# Antibody edits against the PTS transporter subunit EIIB

The target was the PTS transporter subunit EIIB from Motilimonas.

Target sequence: MIKQLATETIALLGGSDNITEIDHCITRVRIKVADYAKVDFPQLSKEYDSAVKGVVEGSVHLVVNQYKHDFTTGDIATELKALKG

Starting antibody Fv, numbered sequentially along each chain: VH: QVQLVQSGAEVKKPGSSVKVSCKASGGTFSRRIFGWVRQAPGQGLEWVGSVFPLSGTANYARKFQGRVTITADKSSNIAYMELTSLRFEDTAVYYCARVIYGPESTVNLLSPFGFDVWGQGTTVTVSS VL: QSALTQPPSASGSPGQSVTISCTGTYNDDEVYDSVSWYQQHAGKVPKLMIFEDNKRPSGVPDRFSGSKSGNTASLTVSGLQAEDEADYYCSSTPIFNDRLVFGGGTKLTVL

Predicted structure:
């Protein structure tokens, strides 16, 4: 389940080559992308509790309500890093 | 009834470290976010950081990044804040506090901070 | 850097209403997310009075009310009483920044 979500997330972020950084905090997975035009924000906002641009250029924040899910922001960040290679 | 009881006052020298504890009782611990807020004498409230005990993930204010570690021990229901390389300006009362949201909440948690339960505070004095 | 600006002081007479503002000064003119308000009497721990802009925790009287419009949140204390004399702090997280910020605080004096 989390591996499938991570795979879909990579695609919605414009693929592995569009992703330059991945980290996380309590409520967010924080991703830096090279090209915002490749990011499907509407679909990411359906897969996550929200998807917003951060203050830093190229940043994408995937909001995770940890009371609604059986995974944490750290769990998904780990899977995204593994899939990115 | 939920209570947060903090460790006692500390007097420290510049350059040393302090670790403040916050024991939670009367409620859920692992699935609630706990924060640390400090208040220097005569000053306002300043957020230091927060932790989600279930995952151990913490957020820190930029000002404290690199000097603070916030942790939680789920087996004892204790949250900790450790601040290193202490300076005179770190003299403050350090509060732990619990976010009002818990496992029963249905709201979107874009901003999961609203501290409804506070510890009594721990005075940390940095003096030579 | 994100900041929440409050007036340093406010005052009113018993029975009047007082409004305390909290204005976000975020880079890029971003709207801040949900706002909380805290009351702190001298020598006491802070108490949550308002969360999610306008919600009251159990036990907070309804003469304390909150609102938000644009980048400005307001705490209104109606029917002012002597025990309302305290410091009041807002807090929020900007939509594009996941770090909590407190306002500088407002000292409310009851005349």
């Amino acid at each position: 389940m989390i591996k499938q979500l991570a795979t879909e997330t990579i695609a919605l972020l414009g693929g592995s080559d569009n992703i330059t950084e991945i980290d996380h905090c309590i409520t967010r997975v924080r991703i830096k992308v090279a090209d915002y035009a490749k990011v499907d924000f509407p679909q990411l906002s359906k897969e996550y509790d929200s998807a917003v641009k951060g203050v830093v250029e190229g940043s994408v924040h995937l909001v995770v309500n940890q009371y609604k899910h059986d995974f944490t922001t750290g769990d998904i960040a780990t899977e995204l890093k593994a899939l990115k290679g | 009834q939920v209570q947060l009881v903090q460790s006692g006052a500390e007097v420290k020298k510049p350059g040393s470290s302090v670790k403040v504890s916050c024991k939670a009782s009367g409620g859920t611990f692992s699935r609630r976010i706990f924060g640390w807020v400090r208040q220097a004498p005569g000053q306002g409230l300043e957020w230091v950081g927060s932790v989600f005990p279930l995952s151990g993930t913490a957020n820190y204010a930029r000002k404290f990044q690199g000097r603070v570690t916030i942790t939680a021990d789920k087996s004892s229901n204790i949250a900790y804040m450790e601040l290193t390389s202490l300076r005179f300006e770190d003299t403050a009362v350090y509060y732990c506090a619990r976010v009002i949201y818990g496992p029963e909440s249905t709201v979107n948690l874009l901003s999961p901070f609203g501290f409804d339960v506070w510890g009594q505070g721990t005075t940390v004095t940095v003096s030579s | 850097q994100s900041a929440l600006t409050q007036p340093p002081s406010a005052s009113g007479s018993p029975g009047q209403s007082v409004t305390i503002s909290c204005t976000g000064t975020y880079n890029d003119d971003e709207v801040y997310d949900s706002v909380s308000w805290y009351q702190q009497h001298a020598g006491k721990v802070p108490k949550l009075m308002i969360f999610e802009d306008n919600k009251r925790p159990s036990g907070v009287p309804d003469r304390f009310s909150g609102s938000k419009s644009g980048n400005t949140a307001s705490l209104t204390v109606s029917g002012l009483q002597a025990e309302d004399e305290a410091d009041y702090y807002c807090s929020s997280t900007p939509i594009f920044n996941d770090r909590l910020v407190f306002g500088g605080g407002t000292k409310l004096t009851v005349l």

All structures and effects on binding were computed by a predictive model rather than measured.

## 1. Heavy-chain F52Y + light-chain F96I

Heavy-chain Phe52 (CDR-H2) lay against target Ile26 and Gln66, and light-chain Phe96 (CDR-L3) against target Lys53, Gly54 and Val55. The F52Y + F96I change was predicted to hurt binding, so the starting design remained the running best. The variant could not be placed reliably, and neither edit could be singled out.

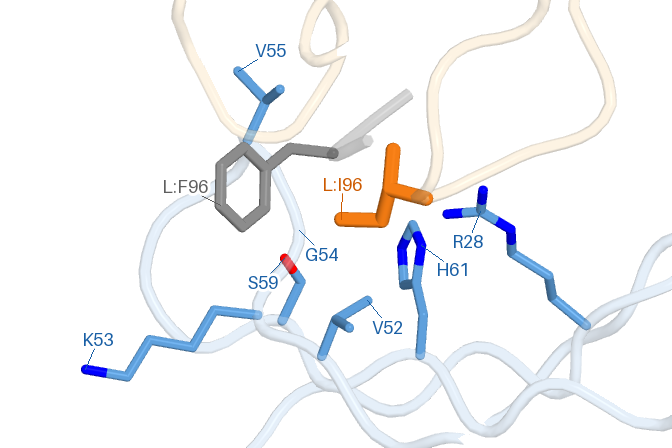
Light-chain F96I near target Lys53, Gly54 and Val55, with the old side chain gray, the new one orange and target residues blue. Each close-up shows one of several predicted models, with close polar atoms joined by dashes; the text follows the consensus of the predictions, so the two can differ.

## 2. Heavy-chain F52P

Proline alone replaced the Phe52 ring beside target Ile26 and Gln66. When F52P was introduced into the running best, predicted binding was weakened, and the edit was dropped. No dependable pose emerged; proline may have distorted the backbone leading into the loop.

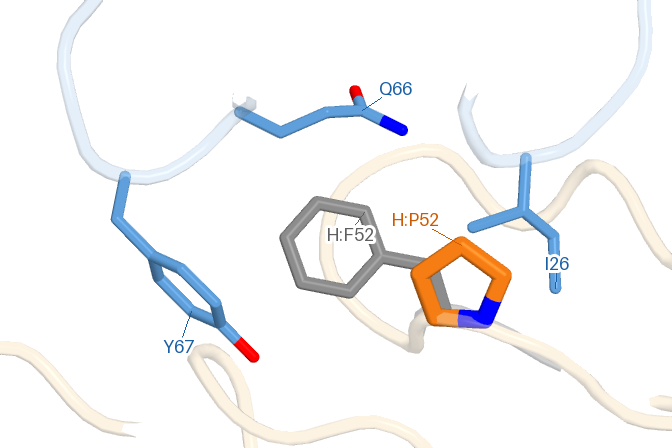
Heavy-chain F52P near target Ile26, Gln66 and Tyr67.

## 3. Heavy-chain Y101R

Tyr101 (CDR-H3) hydrogen-bonded through its backbone to target Tyr67. Upon Y101R, the complex was predicted to form less readily, and tyrosine stayed. The pose was uncertain. Arginine could in principle make the same backbone bond, so that contact did not explain the loss.

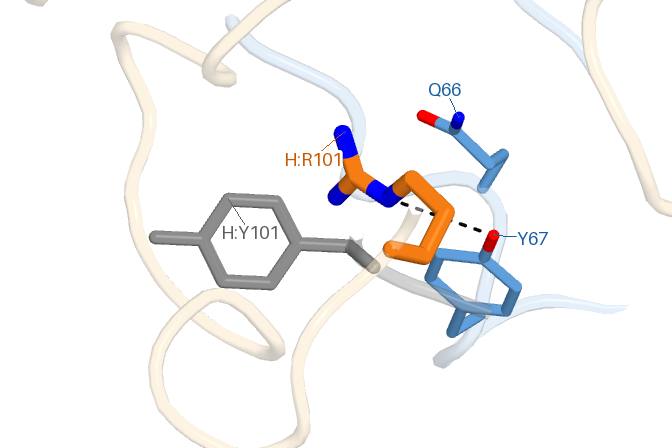
Heavy-chain Y101R near target Gln66 and Tyr67.

## 4. Heavy-chain T57W + N59L

In CDR-H2, Thr57 rested on target His24, Cys25 and Ile26, while Asn59 grazed the latter two. The T57W + N59L change hurt predicted binding and was discarded. With the pose unresolved, crowding by tryptophan and loss of polar groups both remained possible causes.

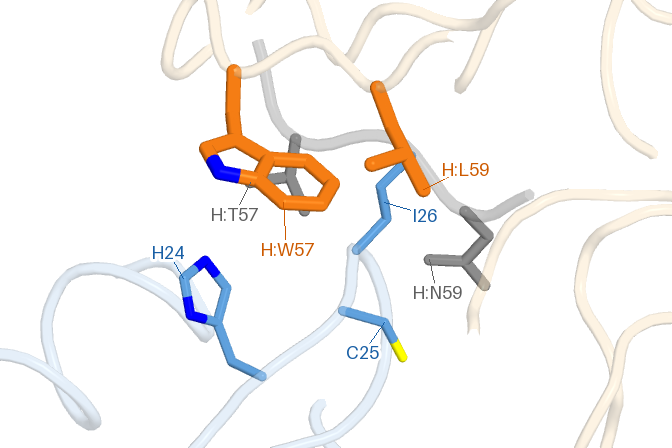
Heavy-chain T57W + N59L near target His24, Cys25 and Ile26.

## 5. Heavy-chain F52S

Serine replaced Phe52, which contacted target Ile26 and Gln66. With F52S in the running best, predicted binding improved, and the edit was carried forward.

Ser52 hydrogen-bonded to Gln66. Heavy-chain Arg31, Leu54 and Asn108 gained contacts with target Tyr67, Gln66 and Lys68, respectively, although Tyr101 lost its bond to Tyr67. A small polar residue probably let the loop settle closer without proline's backbone constraint.

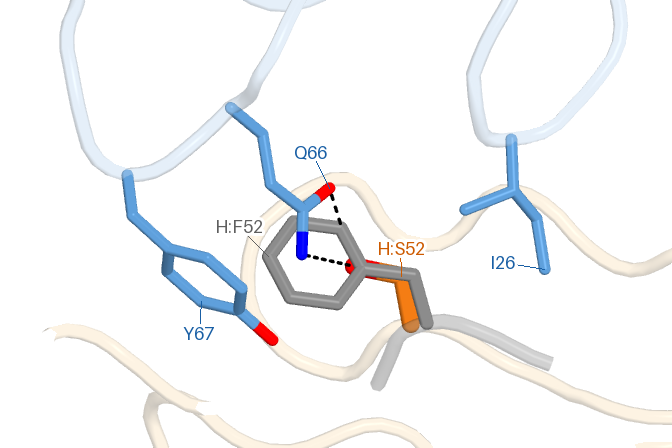
Heavy-chain F52S near target Ile26, Gln66 and Tyr67.

## 6. Heavy-chain T57Y + S111Q

Thr57 lay against target Cys25 and Ile26, and Ser111 (CDR-H3) brushed target Arg28. Upon T57Y + S111Q, the modelled complex formed less readily, and neither edit was kept. No reliable pose was found. A second setback with an aromatic at 57 suggested limited room, though neither step isolated that position.

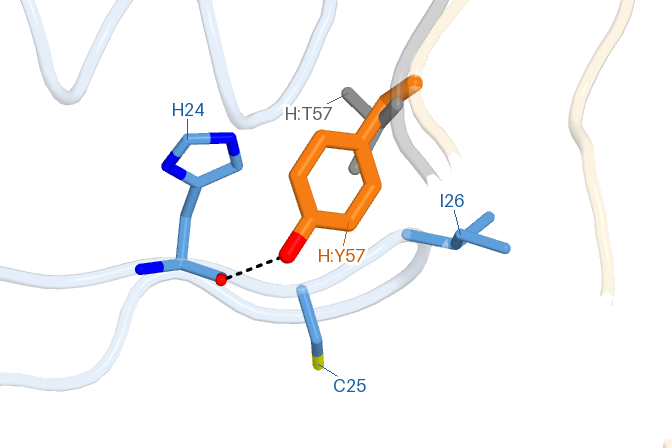
Heavy-chain T57Y near target His24, Cys25 and Ile26.

## 7. Heavy-chain N59L + G102L

Asn59 contacted target Ile26, while Gly102 (CDR-H3) just reached target Tyr67. The N59L + G102L change was predicted to hurt binding severely and was rejected. The placement was uncertain; either the asparagine's amide or the glycine's flexibility may have been needed.

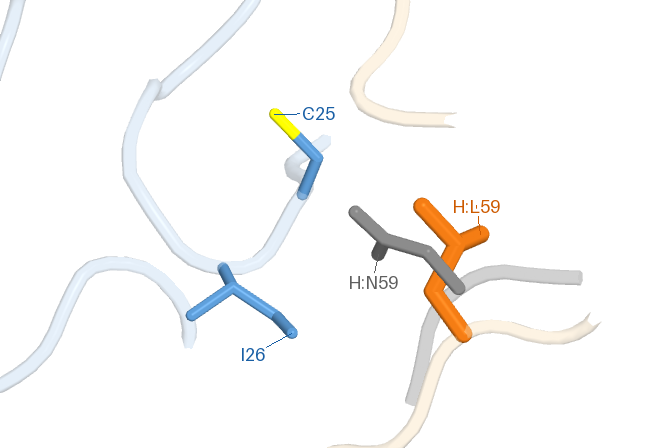
Heavy-chain N59L near target Cys25 and Ile26.

## 8. Heavy-chain S55D

Ser55 (CDR-H2) rested against target Thr72. When S55D was introduced, predicted binding improved, giving a new running best.

Asp55 kept that contact and added a hydrogen bond to Thr72, plausibly because its carboxylate was a stronger acceptor with longer reach. Heavy-chain Thr57 gained a bond to target His24, and Asn59 met target Cys25. The Arg31 packing and Asn108 bond from step 5 were lost.

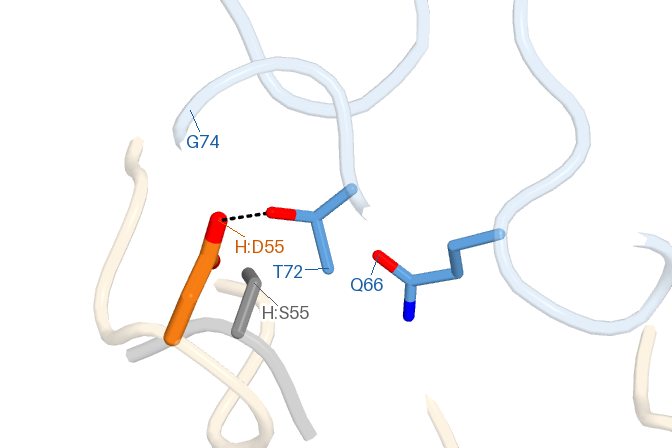
Heavy-chain S55D near target Gln66, Thr72 and Gly74.

## 9. Light-chain F96E

Phe96 covered target Gly54 and Val55 and shared a backbone hydrogen bond with Val55. Upon F96E, the complex was predicted to form about as readily, so the running best stood.

Glu96 hydrogen-bonded to target Ser59 and the backbone of Val55 and Val56. Losses elsewhere, including the bond from heavy-chain Thr57 to target His24, may have offset these gains.

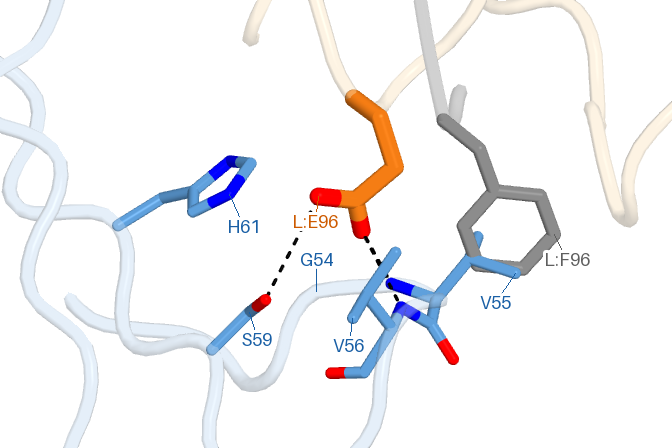
Light-chain F96E near target Val55, Val56 and Ser59.

## 10. Heavy-chain D55S + P103Y + P112D

Asp55 bonded to target Thr72, while Pro103 and Pro112 (CDR-H3) contacted target Tyr67 and Thr27, respectively. The D55S + P103Y + P112D change sharply hurt predicted binding and was discarded. No trustworthy pose remained. Undoing step 8 probably contributed, but removing the prolines could also have loosened CDR-H3.

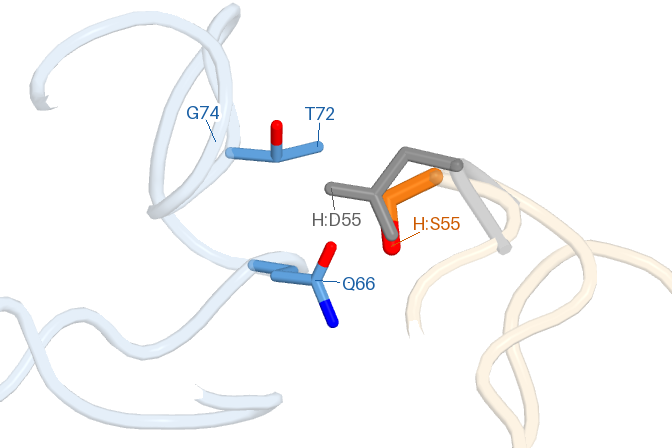
Heavy-chain D55S near target Gln66, Thr72 and Gly74.

## 11. Heavy-chain D55L

Leucine alone replaced Asp55, the hydrogen-bonding partner of target Thr72. When D55L entered the running best, predicted binding was greatly weakened, and aspartate was retained. The pose was unresolved. Leucine has a similar shape but no side-chain hydrogen bonding, suggesting that this site needed polarity.

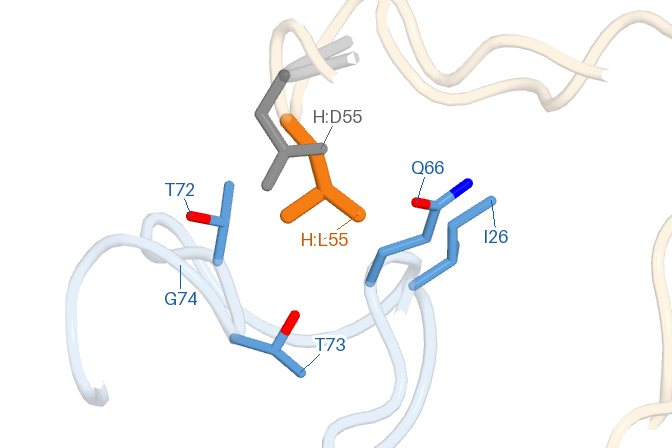
Heavy-chain D55L near target Thr72, Thr73 and Gly74.

## 12. Light-chain F96V

Valine replaced Phe96, which lay over target Gly54 and Val55. Upon F96V, the modelled complex formed about as readily, and the edit was not adopted.

Val96 contacted only Val55. Heavy-chain Tyr101 and Asn108 regained bonds to target Tyr67 and Lys68, while Pro112 left target Thr27. As in step 9, the aromatic ring appeared dispensable.

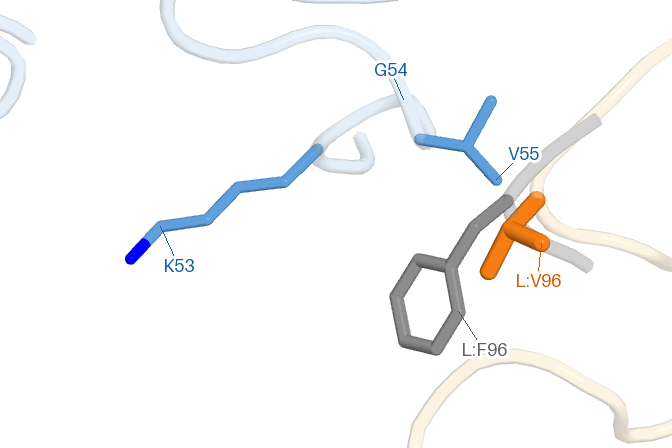
Light-chain F96V near target Lys53, Gly54 and Val55.

## 13. Light-chain P94D + I95V + F96E

In CDR-L3, Pro94 grazed target Arg28, Ile95 brushed Arg28, Val52 and Lys53, and Phe96 covered Gly54 and Val55. The P94D + I95V + F96E change helped predicted binding, and all three edits were carried forward.

Glu96 formed a salt bridge with target Arg28 and hydrogen bonds with His61, Arg30 and the Val55 backbone. The Val95 backbone bonded to Arg28, while Asp94 made no lasting contact. Light-chain Asn97 gained a bond to Arg30 as Asp98 lost its salt bridge there. Because F96E alone had been neutral, the neighbouring edits may have reshaped the loop to bring the carboxylate to Arg28.

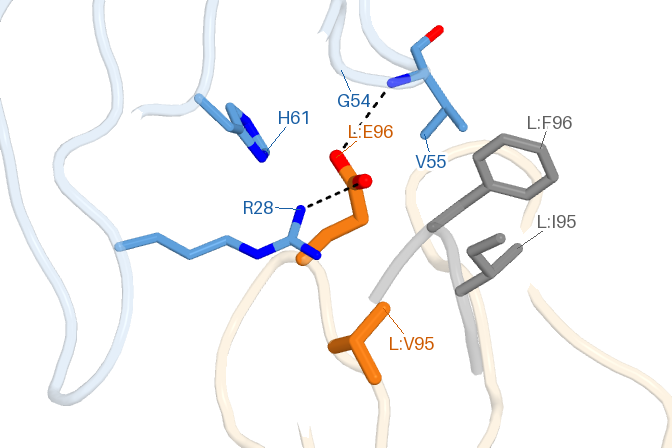
Light-chain I95V + F96E near target Arg28, Val55 and His61.

## 14. Heavy-chain P103Y + L109V + light-chain D28G

Heavy-chain Pro103 and Leu109 (CDR-H3) both contacted target Tyr67, and light-chain Asp28 (CDR-L1) skimmed target Val55. With P103Y + L109V + D28G introduced, predicted binding was much weakened, and the edits were dropped.

None of the new residues held a steady contact. Heavy-chain Tyr101 moved against Tyr67 but apparently could not compensate, though no single edit could be blamed.

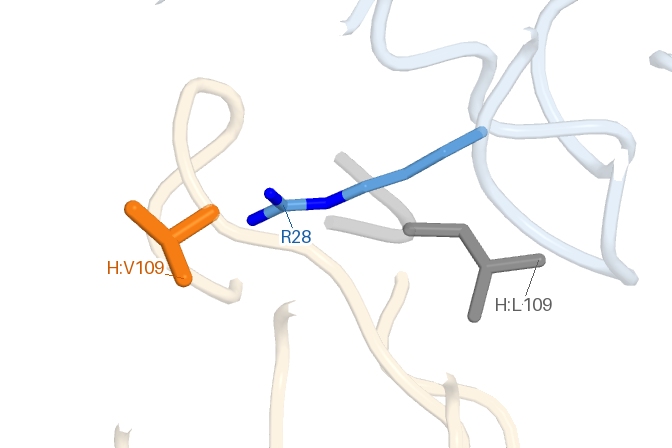
Heavy-chain L109V with target Arg28.

## 15. Heavy-chain S50Y + L110H

Ser50 (CDR-H2) only just reached target Ile26, and Leu110 (CDR-H3) lightly touched target Thr27 and Val63. Upon S50Y + L110H, the complex was predicted to form more readily, and the pair joined the running best.

Tyr50 packed against Ile26, and the His110 backbone hydrogen-bonded to Thr27. The ring plausibly filled space beside the hydrophobic isoleucine, but either edit could have supplied the gain.

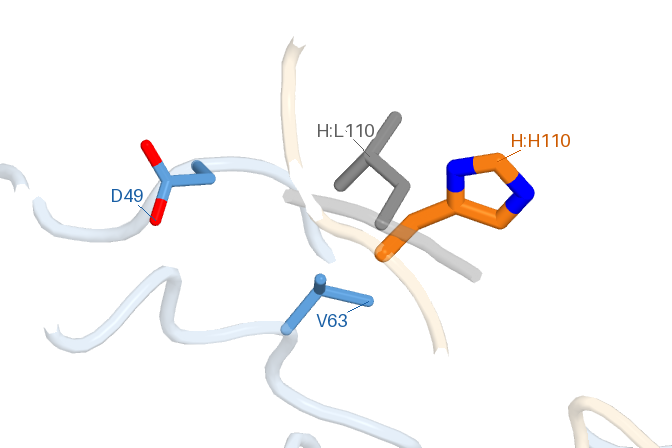
Heavy-chain L110H near target Asp49 and Val63.

## 16. Heavy-chain G102P + L109P

Gly102 grazed target Tyr67, and Leu109 lay against it. The G102P + L109P change was predicted to hurt binding severely and was rejected.

Pro102 made no stable contact, and Pro109 shifted to target Val63 and Asn65. Light-chain Val95 and Asp98 lost contacts with target Arg28 and Thr27, respectively. The prolines may have reshaped CDR-H3 enough to disturb the neighbouring light chain.

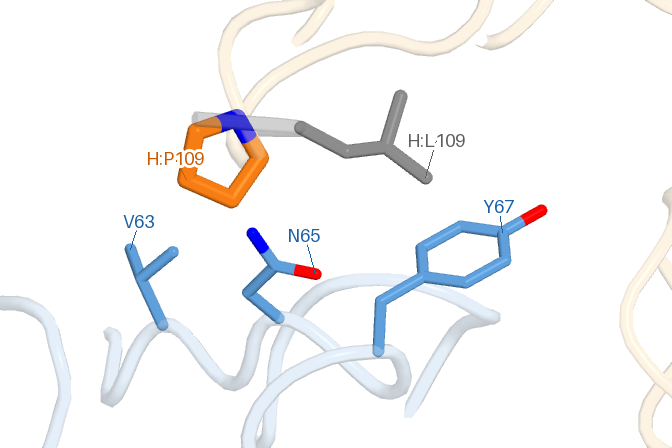
Heavy-chain L109P near target Val63, Asn65 and Tyr67.

## The resulting design and the target's preferences

The overall best came from step 15, combining heavy-chain S50Y + F52S + S55D + L110H with light-chain P94D + I95V + F96E. Its interface was modelled with confidence, and its predicted binding far exceeded that of the start.

Final sequence: VH: QVQLVQSGAEVKKPGSSVKVSCKASGGTFSRRIFGWVRQAPGQGLEWVGYVSPLDGTANYARKFQGRVTITADKSSNIAYMELTSLRFEDTAVYYCARVIYGPESTVNLHSPFGFDVWGQGTTVTVSS VL: QSALTQPPSASGSPGQSVTISCTGTYNDDEVYDSVSWYQQHAGKVPKLMIFEDNKRPSGVPDRFSGSKSGNTASLTVSGLQAEDEADYYCSSTDVENDRLVFGGGTKLTVL

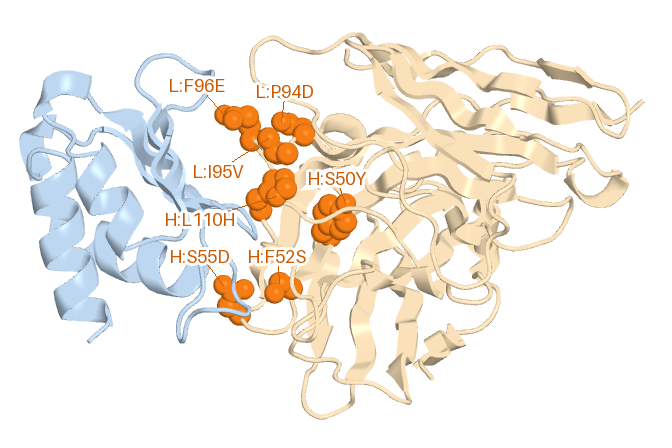
The final complex, with the target pale blue, the binder pale orange and side chains that differ from the start as orange spheres.

The predictions favored hydrophobic contact with target Ile26, supplied by heavy-chain Ile33 and Tyr50, surrounded by short polar side chains. Single edits best supported heavy-chain Ser52, facing target Gln66, and Asp55, facing Thr72 and the Gly74 backbone. Heavy-chain Thr57 and Asn59 added bonds to target His24 and the Ile26 backbone.

On either side, the favored design held target Tyr67 with heavy-chain Arg31, Pro103 and Leu109, and met target Arg28 with acidic light-chain Glu96, which helped only alongside its edited neighbours. Light-chain Asp98 and the heavy-chain His110 backbone bonded to target Thr27.

In the heavy chain, the predictions disfavored proline at 52, leucine at 55 and arginine at 101. Less certainly, since these edits came only in combinations, they argued against aromatics at 57, leucine at 59, and replacing Gly102, Pro103 or Leu109.